The target is a bacterial ArsR family transcriptional regulator: MSGTPELVHPDLGDVALTDVLFALSDPARLQIVRDLVDGPLEMAQCGATNPALPKSTKSHLMKVLREAGLIRNEPHGRQRLVSLRRDEVDAAFPGLLDSVLGPR

We start from this antibody Fv, its heavy chain (HC) and light chain (LC) each numbered sequentially: VH: QVQLVQSGAEVKKPGSSVKVSCKASGYTFTRFSISWVRQAPGQGLEYLGYIRGDNVFVNYNEKFKGRVTITADKSTSTAYMELSSLRSEDTAVYYCARRWYYGPRKDTVAVWGQGTMVTVSS VL: DVVMTQSPLSLPVTLGQPASISCRSSQSLPEHLLKAYLNWFQQRPGQSPRRLIYKGSNRASGVPDRFSGSGSGTDFTLKISRVEAEDVGVYYCMQHALLPWTFGQGTKLEIK

Every structure and every verdict on binding here comes from prediction, and none has been measured.

Our first trial makes two edits, P to Y at HC position 104 and H to R at LC position 32. The variant is predicted to bind far worse. HC P104 rests against target D90 and D98, while LC H32 has no regular partner. After the edits, the antibody cannot be placed reliably, so the starting sequence remains the working design.

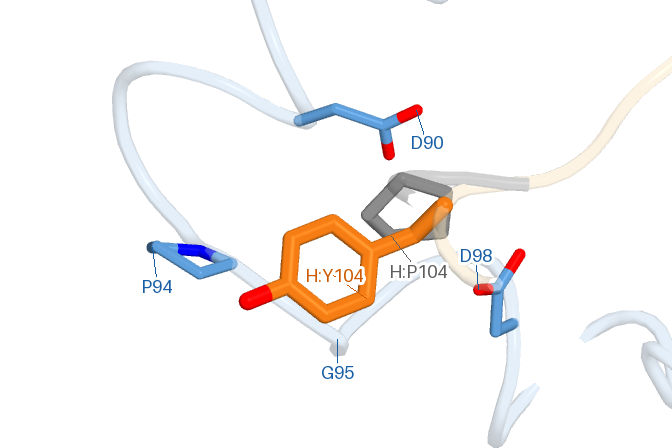
P to Y at HC position 104 near target D90 and D98, with the old side chain gray, the new one orange and target residues blue. In every panel, a dashed line is a polar contact in that particular model; the text follows the consensus of the predictions, so the two can differ.

Trial 2 pairs F to E at HC position 57 with Y to V at HC position 102. The modelled interface deteriorates sharply. HC F57 lies against target L41 and T49, whereas HC Y102 only grazes target R86. We have no trustworthy new pose, but a charged glutamate is plausibly a poor substitute for a ring beside leucine.

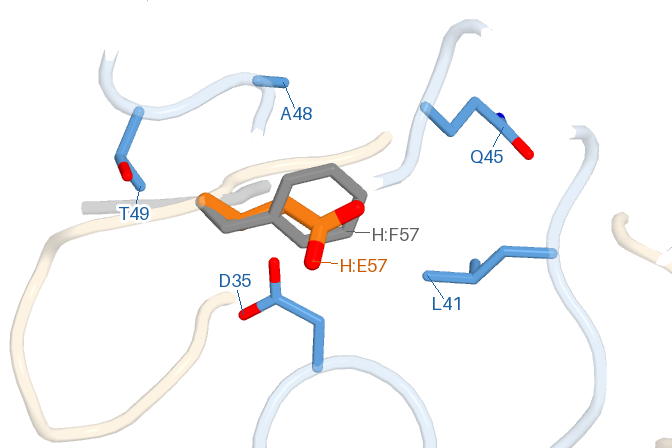
F to E at HC position 57, overlaid on the earlier pose beside target L41 and T49.

In trial 3 we have R to G at HC position 99 and P to R at HC position 104. By the model, this antibody is much less likely to bind. Gone are the arginine that forms a salt bridge with target D38 and the proline beside target D90 and D98. With the new placement uncertain, the contacts cannot tell us which loss matters.

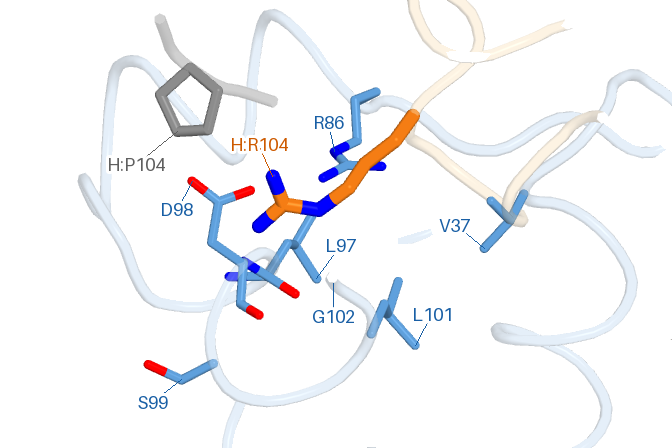
P to R at HC position 104, overlaid on the earlier pose near target R86 and D98.

Trial 4 takes R to Y at HC position 31 and Y to L at LC position 37, and the modelled interaction gets much weaker. HC R31 touches target G102 and R104, though it sits near the like charge of target R34. LC Y37 covers target G39 and P40. Aromatic rings often stack well on proline, which leucine may fail to mimic, but no dependable pose emerges to check.

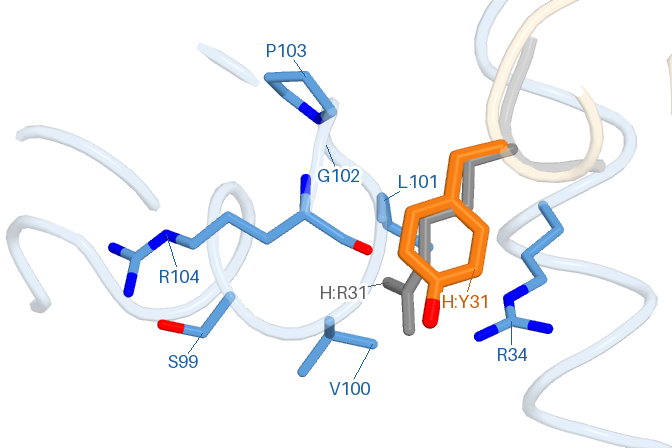
R to Y at HC position 31, set on the earlier pose near target R34, G102 and R104.

For trial 5, the edits are R to G at HC position 31 and H to W at LC position 96. Predicted binding is far worse, with no settled pose. Glycine strips away the side chain near target G102 and R104, and bulky tryptophan may not fit where LC H96 hydrogen-bonds to the backbone of target D38.

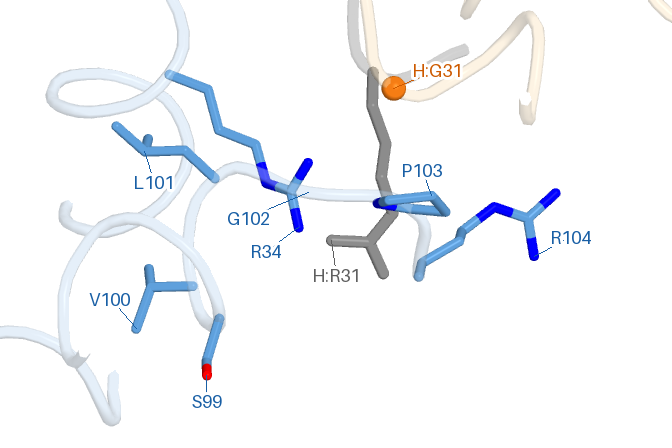
R to G at HC position 31, with target R34, G102 and R104.

Trial 6 combines P to K at HC position 104 with Y to V at LC position 37. The modelled interface deteriorates badly. Lysine might seem a natural partner for target D90 and D98, yet the complex is left undefined. Losing proline's stiffness, or the ring over target P40, could outweigh any attraction.

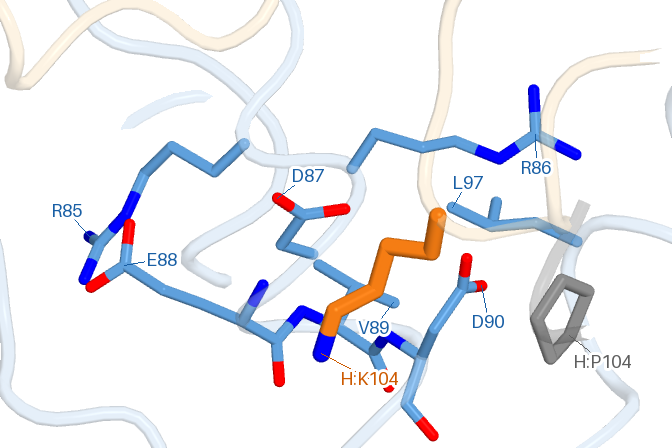
P to K at HC position 104, superimposed on the earlier pose near target D87 and D90.

Trial 7 brings H to K at LC position 32 and Y to I at LC position 37. The model finds binding far less likely and offers no clear placement. Since LC H32 has no stable contact to lose, suspicion falls on removing the tyrosine from target G39 and P40, although that edit is not isolated.

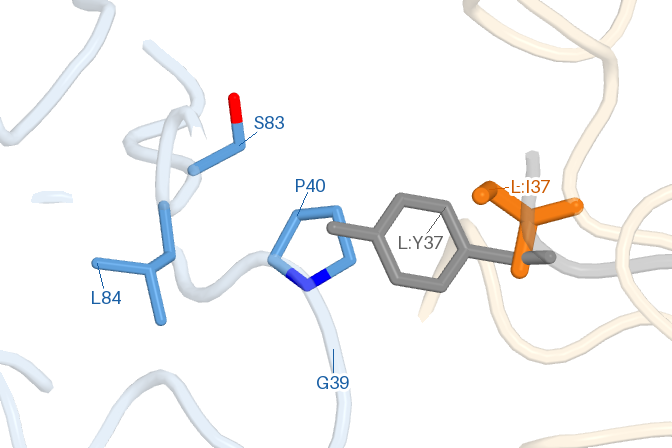
Y to I at LC position 37, set on the earlier pose beside target G39 and P40.

In trial 8, N to G at HC position 55 accompanies P to Y at HC position 104. This pair is predicted to bind much worse. Glycine cannot supply asparagine's side-chain hydrogen bonding at target D35, and the new contacts are unresolved. Replacing HC P104 has now fared poorly with several partners, suggesting that it shapes the CDR-H3 loop.

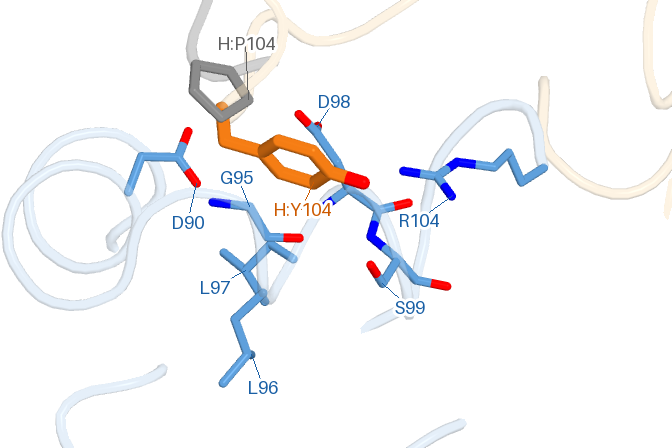
P to Y at HC position 104, overlaid on the earlier pose near target D90, L97 and D98.

Trial 9 makes F to Y at HC position 32 and Y to L at HC position 101. The modelled interaction gets weaker. HC F32 leans on target P103, and HC Y101 on target V37 and G102. Altering these rings may spoil a close fit, though the variant's pose is too uncertain to say.

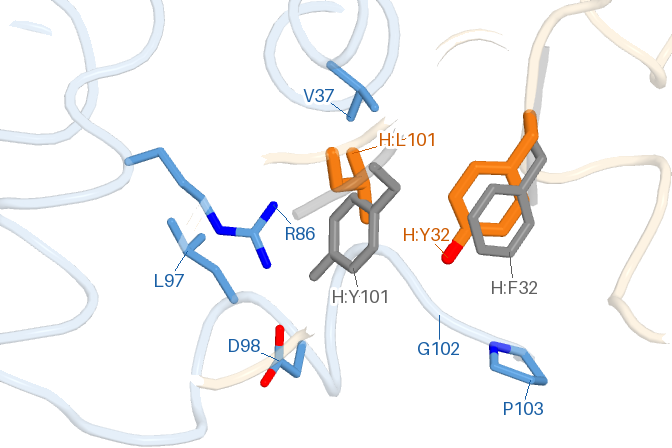
Y to L at HC position 101 and F to Y at HC position 32, with target V37, G102 and P103.

Trial 10 pairs N to L at HC position 55 with L to F at LC position 29. The variant is predicted to bind better. HC L55 gives up the hydrogen bond to target D35 and finds no lasting replacement. But where LC L29 meets only target H76, phenylalanine also reaches target L81, and HC R31 picks up target P103. The wider nonpolar contact may explain the gain, and both edits enter the working design.

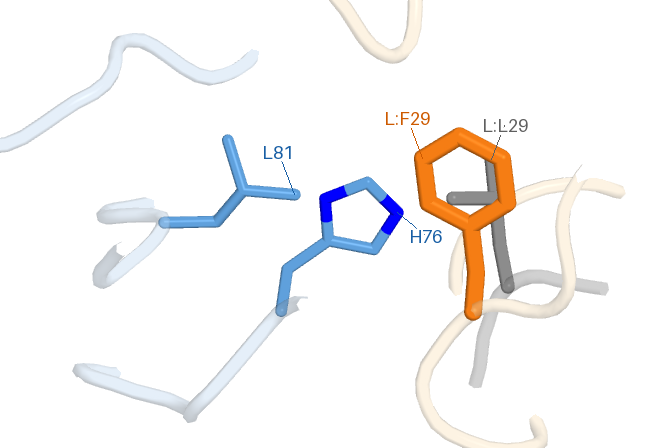
L to F at LC position 29, beside target H76 and L81.

Trial 11 introduces F to H at HC position 57 and W to N at LC position 101. The modelled interface deteriorates greatly. In the working design, HC F57 spans target D35, L41 and T49; histidine keeps only T49. Asparagine loses the contact LC W101 makes with target D38. Smaller, more polar side chains seem to cover too little surface.

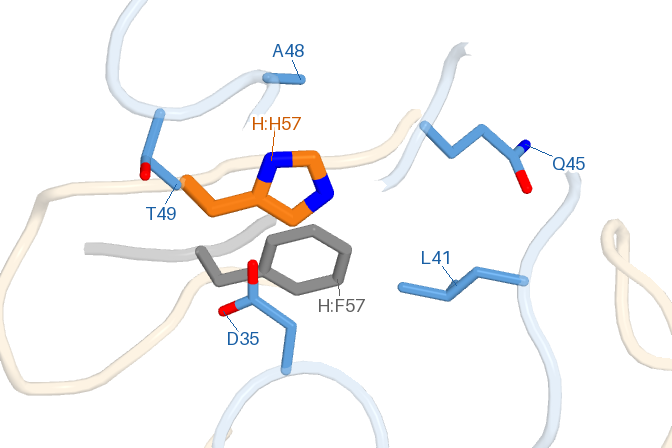
F to H at HC position 57, with target D35, L41 and T49.

With trial 12 come S to T at LC position 28 and K to P at LC position 55. Binding is less likely, by the model. LC T28 turns a glancing contact with target H76 into a backbone hydrogen bond. However, the salt bridge from LC K55 to target D87 disappears, and HC F57 loses target T49. Those losses probably outweigh the new bond.

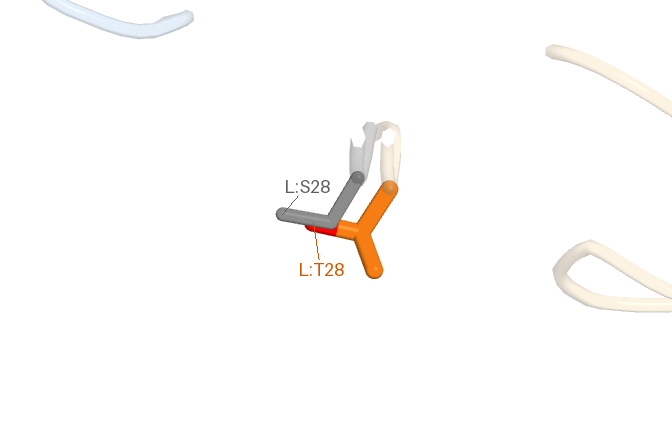
S to T at LC position 28, with no target residue near enough to draw.

Trial 13 tests K to R at LC position 55 and L to P at LC position 98. The modelled interaction becomes far weaker, leaving no reliable pose. Arginine retains the charge that pairs with target D87, but has a different shape. LC L98 only brushes target E42, H76 and L81, so proline might do harm by bending the loop instead.

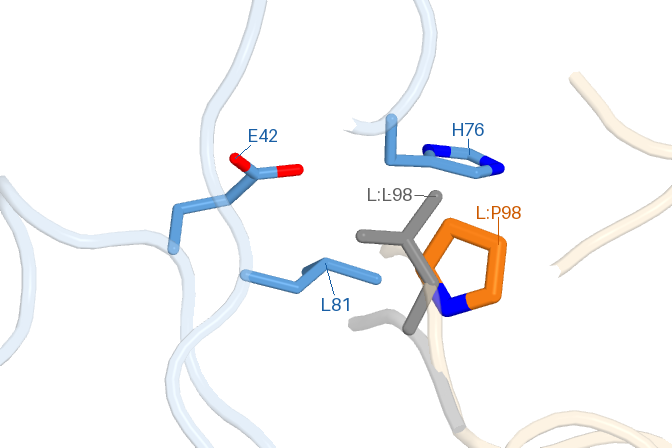
L to P at LC position 98, near target E42, H76 and L81.

In trial 14 we make Y to R at HC position 50 and F to H at LC position 29. The result is predicted to bind far worse. At target D38, arginine trades tyrosine's packing for a salt bridge. Meanwhile, histidine loses phenylalanine's hold on target L81 and scarcely reaches target H76. That lost packing, or an extra positive charge at an aspartate already paired with HC R99, could be responsible.

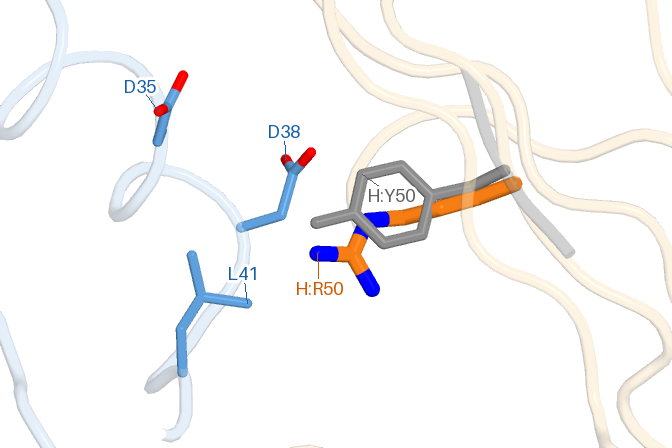
Y to R at HC position 50, with target D35, D38 and L41.

Trial 15 joins L to M at LC position 33 with Y to L at LC position 37. The model rates binding much less likely and cannot settle on an arrangement. Both original residues press on target P40, with LC L33 also meeting target L81 and LC Y37 target G39. The fit around that proline appears sensitive to shape.

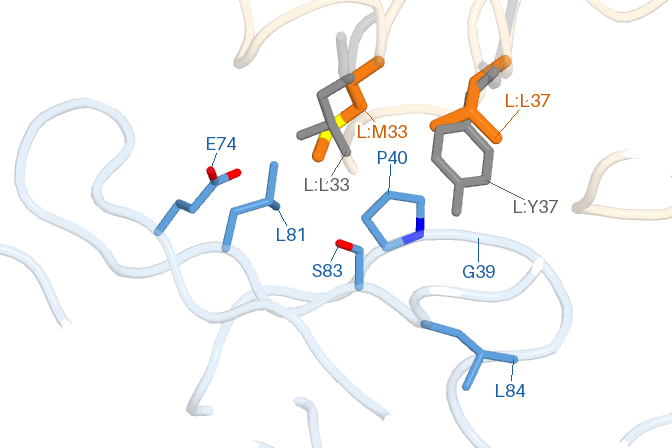
L to M at LC position 33 and Y to L at LC position 37, around target G39, P40 and L81.

Trial 16 combines Y to V at HC position 50 with R to G at HC position 99. The modelled interface improves. Both old side chains lie against target D38, and HC R99 adds a salt bridge and a hydrogen bond to its backbone. Now valine has no consistent contact and glycine only skims target D38, while HC R31 gains target G102. The contacts do not readily explain this; perhaps the pair relieves crowding. Both edits join the working design, including the glycine that fared poorly in different company in trial 3.

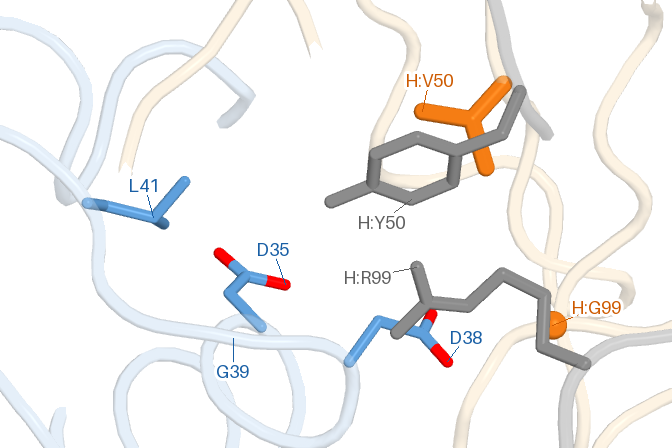
Y to V at HC position 50 and R to G at HC position 99, around target D38.

Trial 17 takes R to A at HC position 105 and H to R at LC position 96. The modelled interaction gets weaker. Alanine drops a faint contact with target D98, while LC R96 preserves the hydrogen bond to the backbone of target D38. Such small contact changes leave the cause unclear, and neither edit is kept.

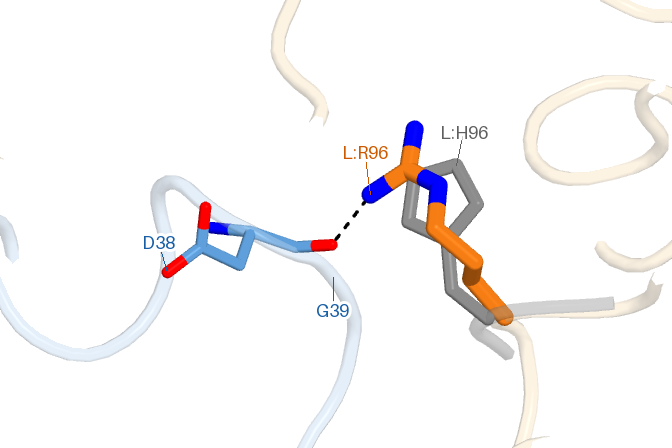
H to R at LC position 96, beside target D38 and G39.

The best design overall carries the edits of trials 10 and 16, giving HC V50, L55 and G99 and LC F29. It is predicted to bind far better than the start, with moderate confidence in its interface: VH: QVQLVQSGAEVKKPGSSVKVSCKASGYTFTRFSISWVRQAPGQGLEYLGVIRGDLVFVNYNEKFKGRVTITADKSTSTAYMELSSLRSEDTAVYYCARGWYYGPRKDTVAVWGQGTMVTVSS VL: DVVMTQSPLSLPVTLGQPASISCRSSQSFPEHLLKAYLNWFQQRPGQSPRRLIYKGSNRASGVPDRFSGSGSGTDFTLKISRVEAEDVGVYYCMQHALLPWTFGQGTKLEIK

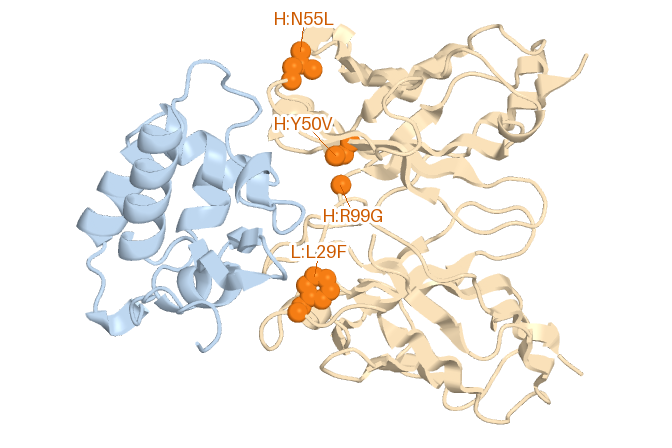
The whole final complex, with the target pale blue, the binder pale orange and side chains that differ from the start as orange spheres.

So what does this target want? Remembering that every edit came paired, the predictions favor broad aromatic and nonpolar packing: LC F29 against target H76 and L81, LC L33 and Y37 around target P40, HC F57 across target D35, L41 and T49, and HC Y101 on target V37. They also favor keeping HC P104 beside target D98, HC R31 against target G102 and P103, and LC K55 paired with target D87.

At target D38, the favored arrangement has hydrogen bonds from HC S33 and LC H96, packing from LC W101, and small residues together at HC positions 50 and 99, with no need for a salt bridge. The predictions argue against aliphatic replacements for LC Y37, polar replacements for HC F57 or LC F29, removing HC P104, and putting proline at LC position 55 or 98.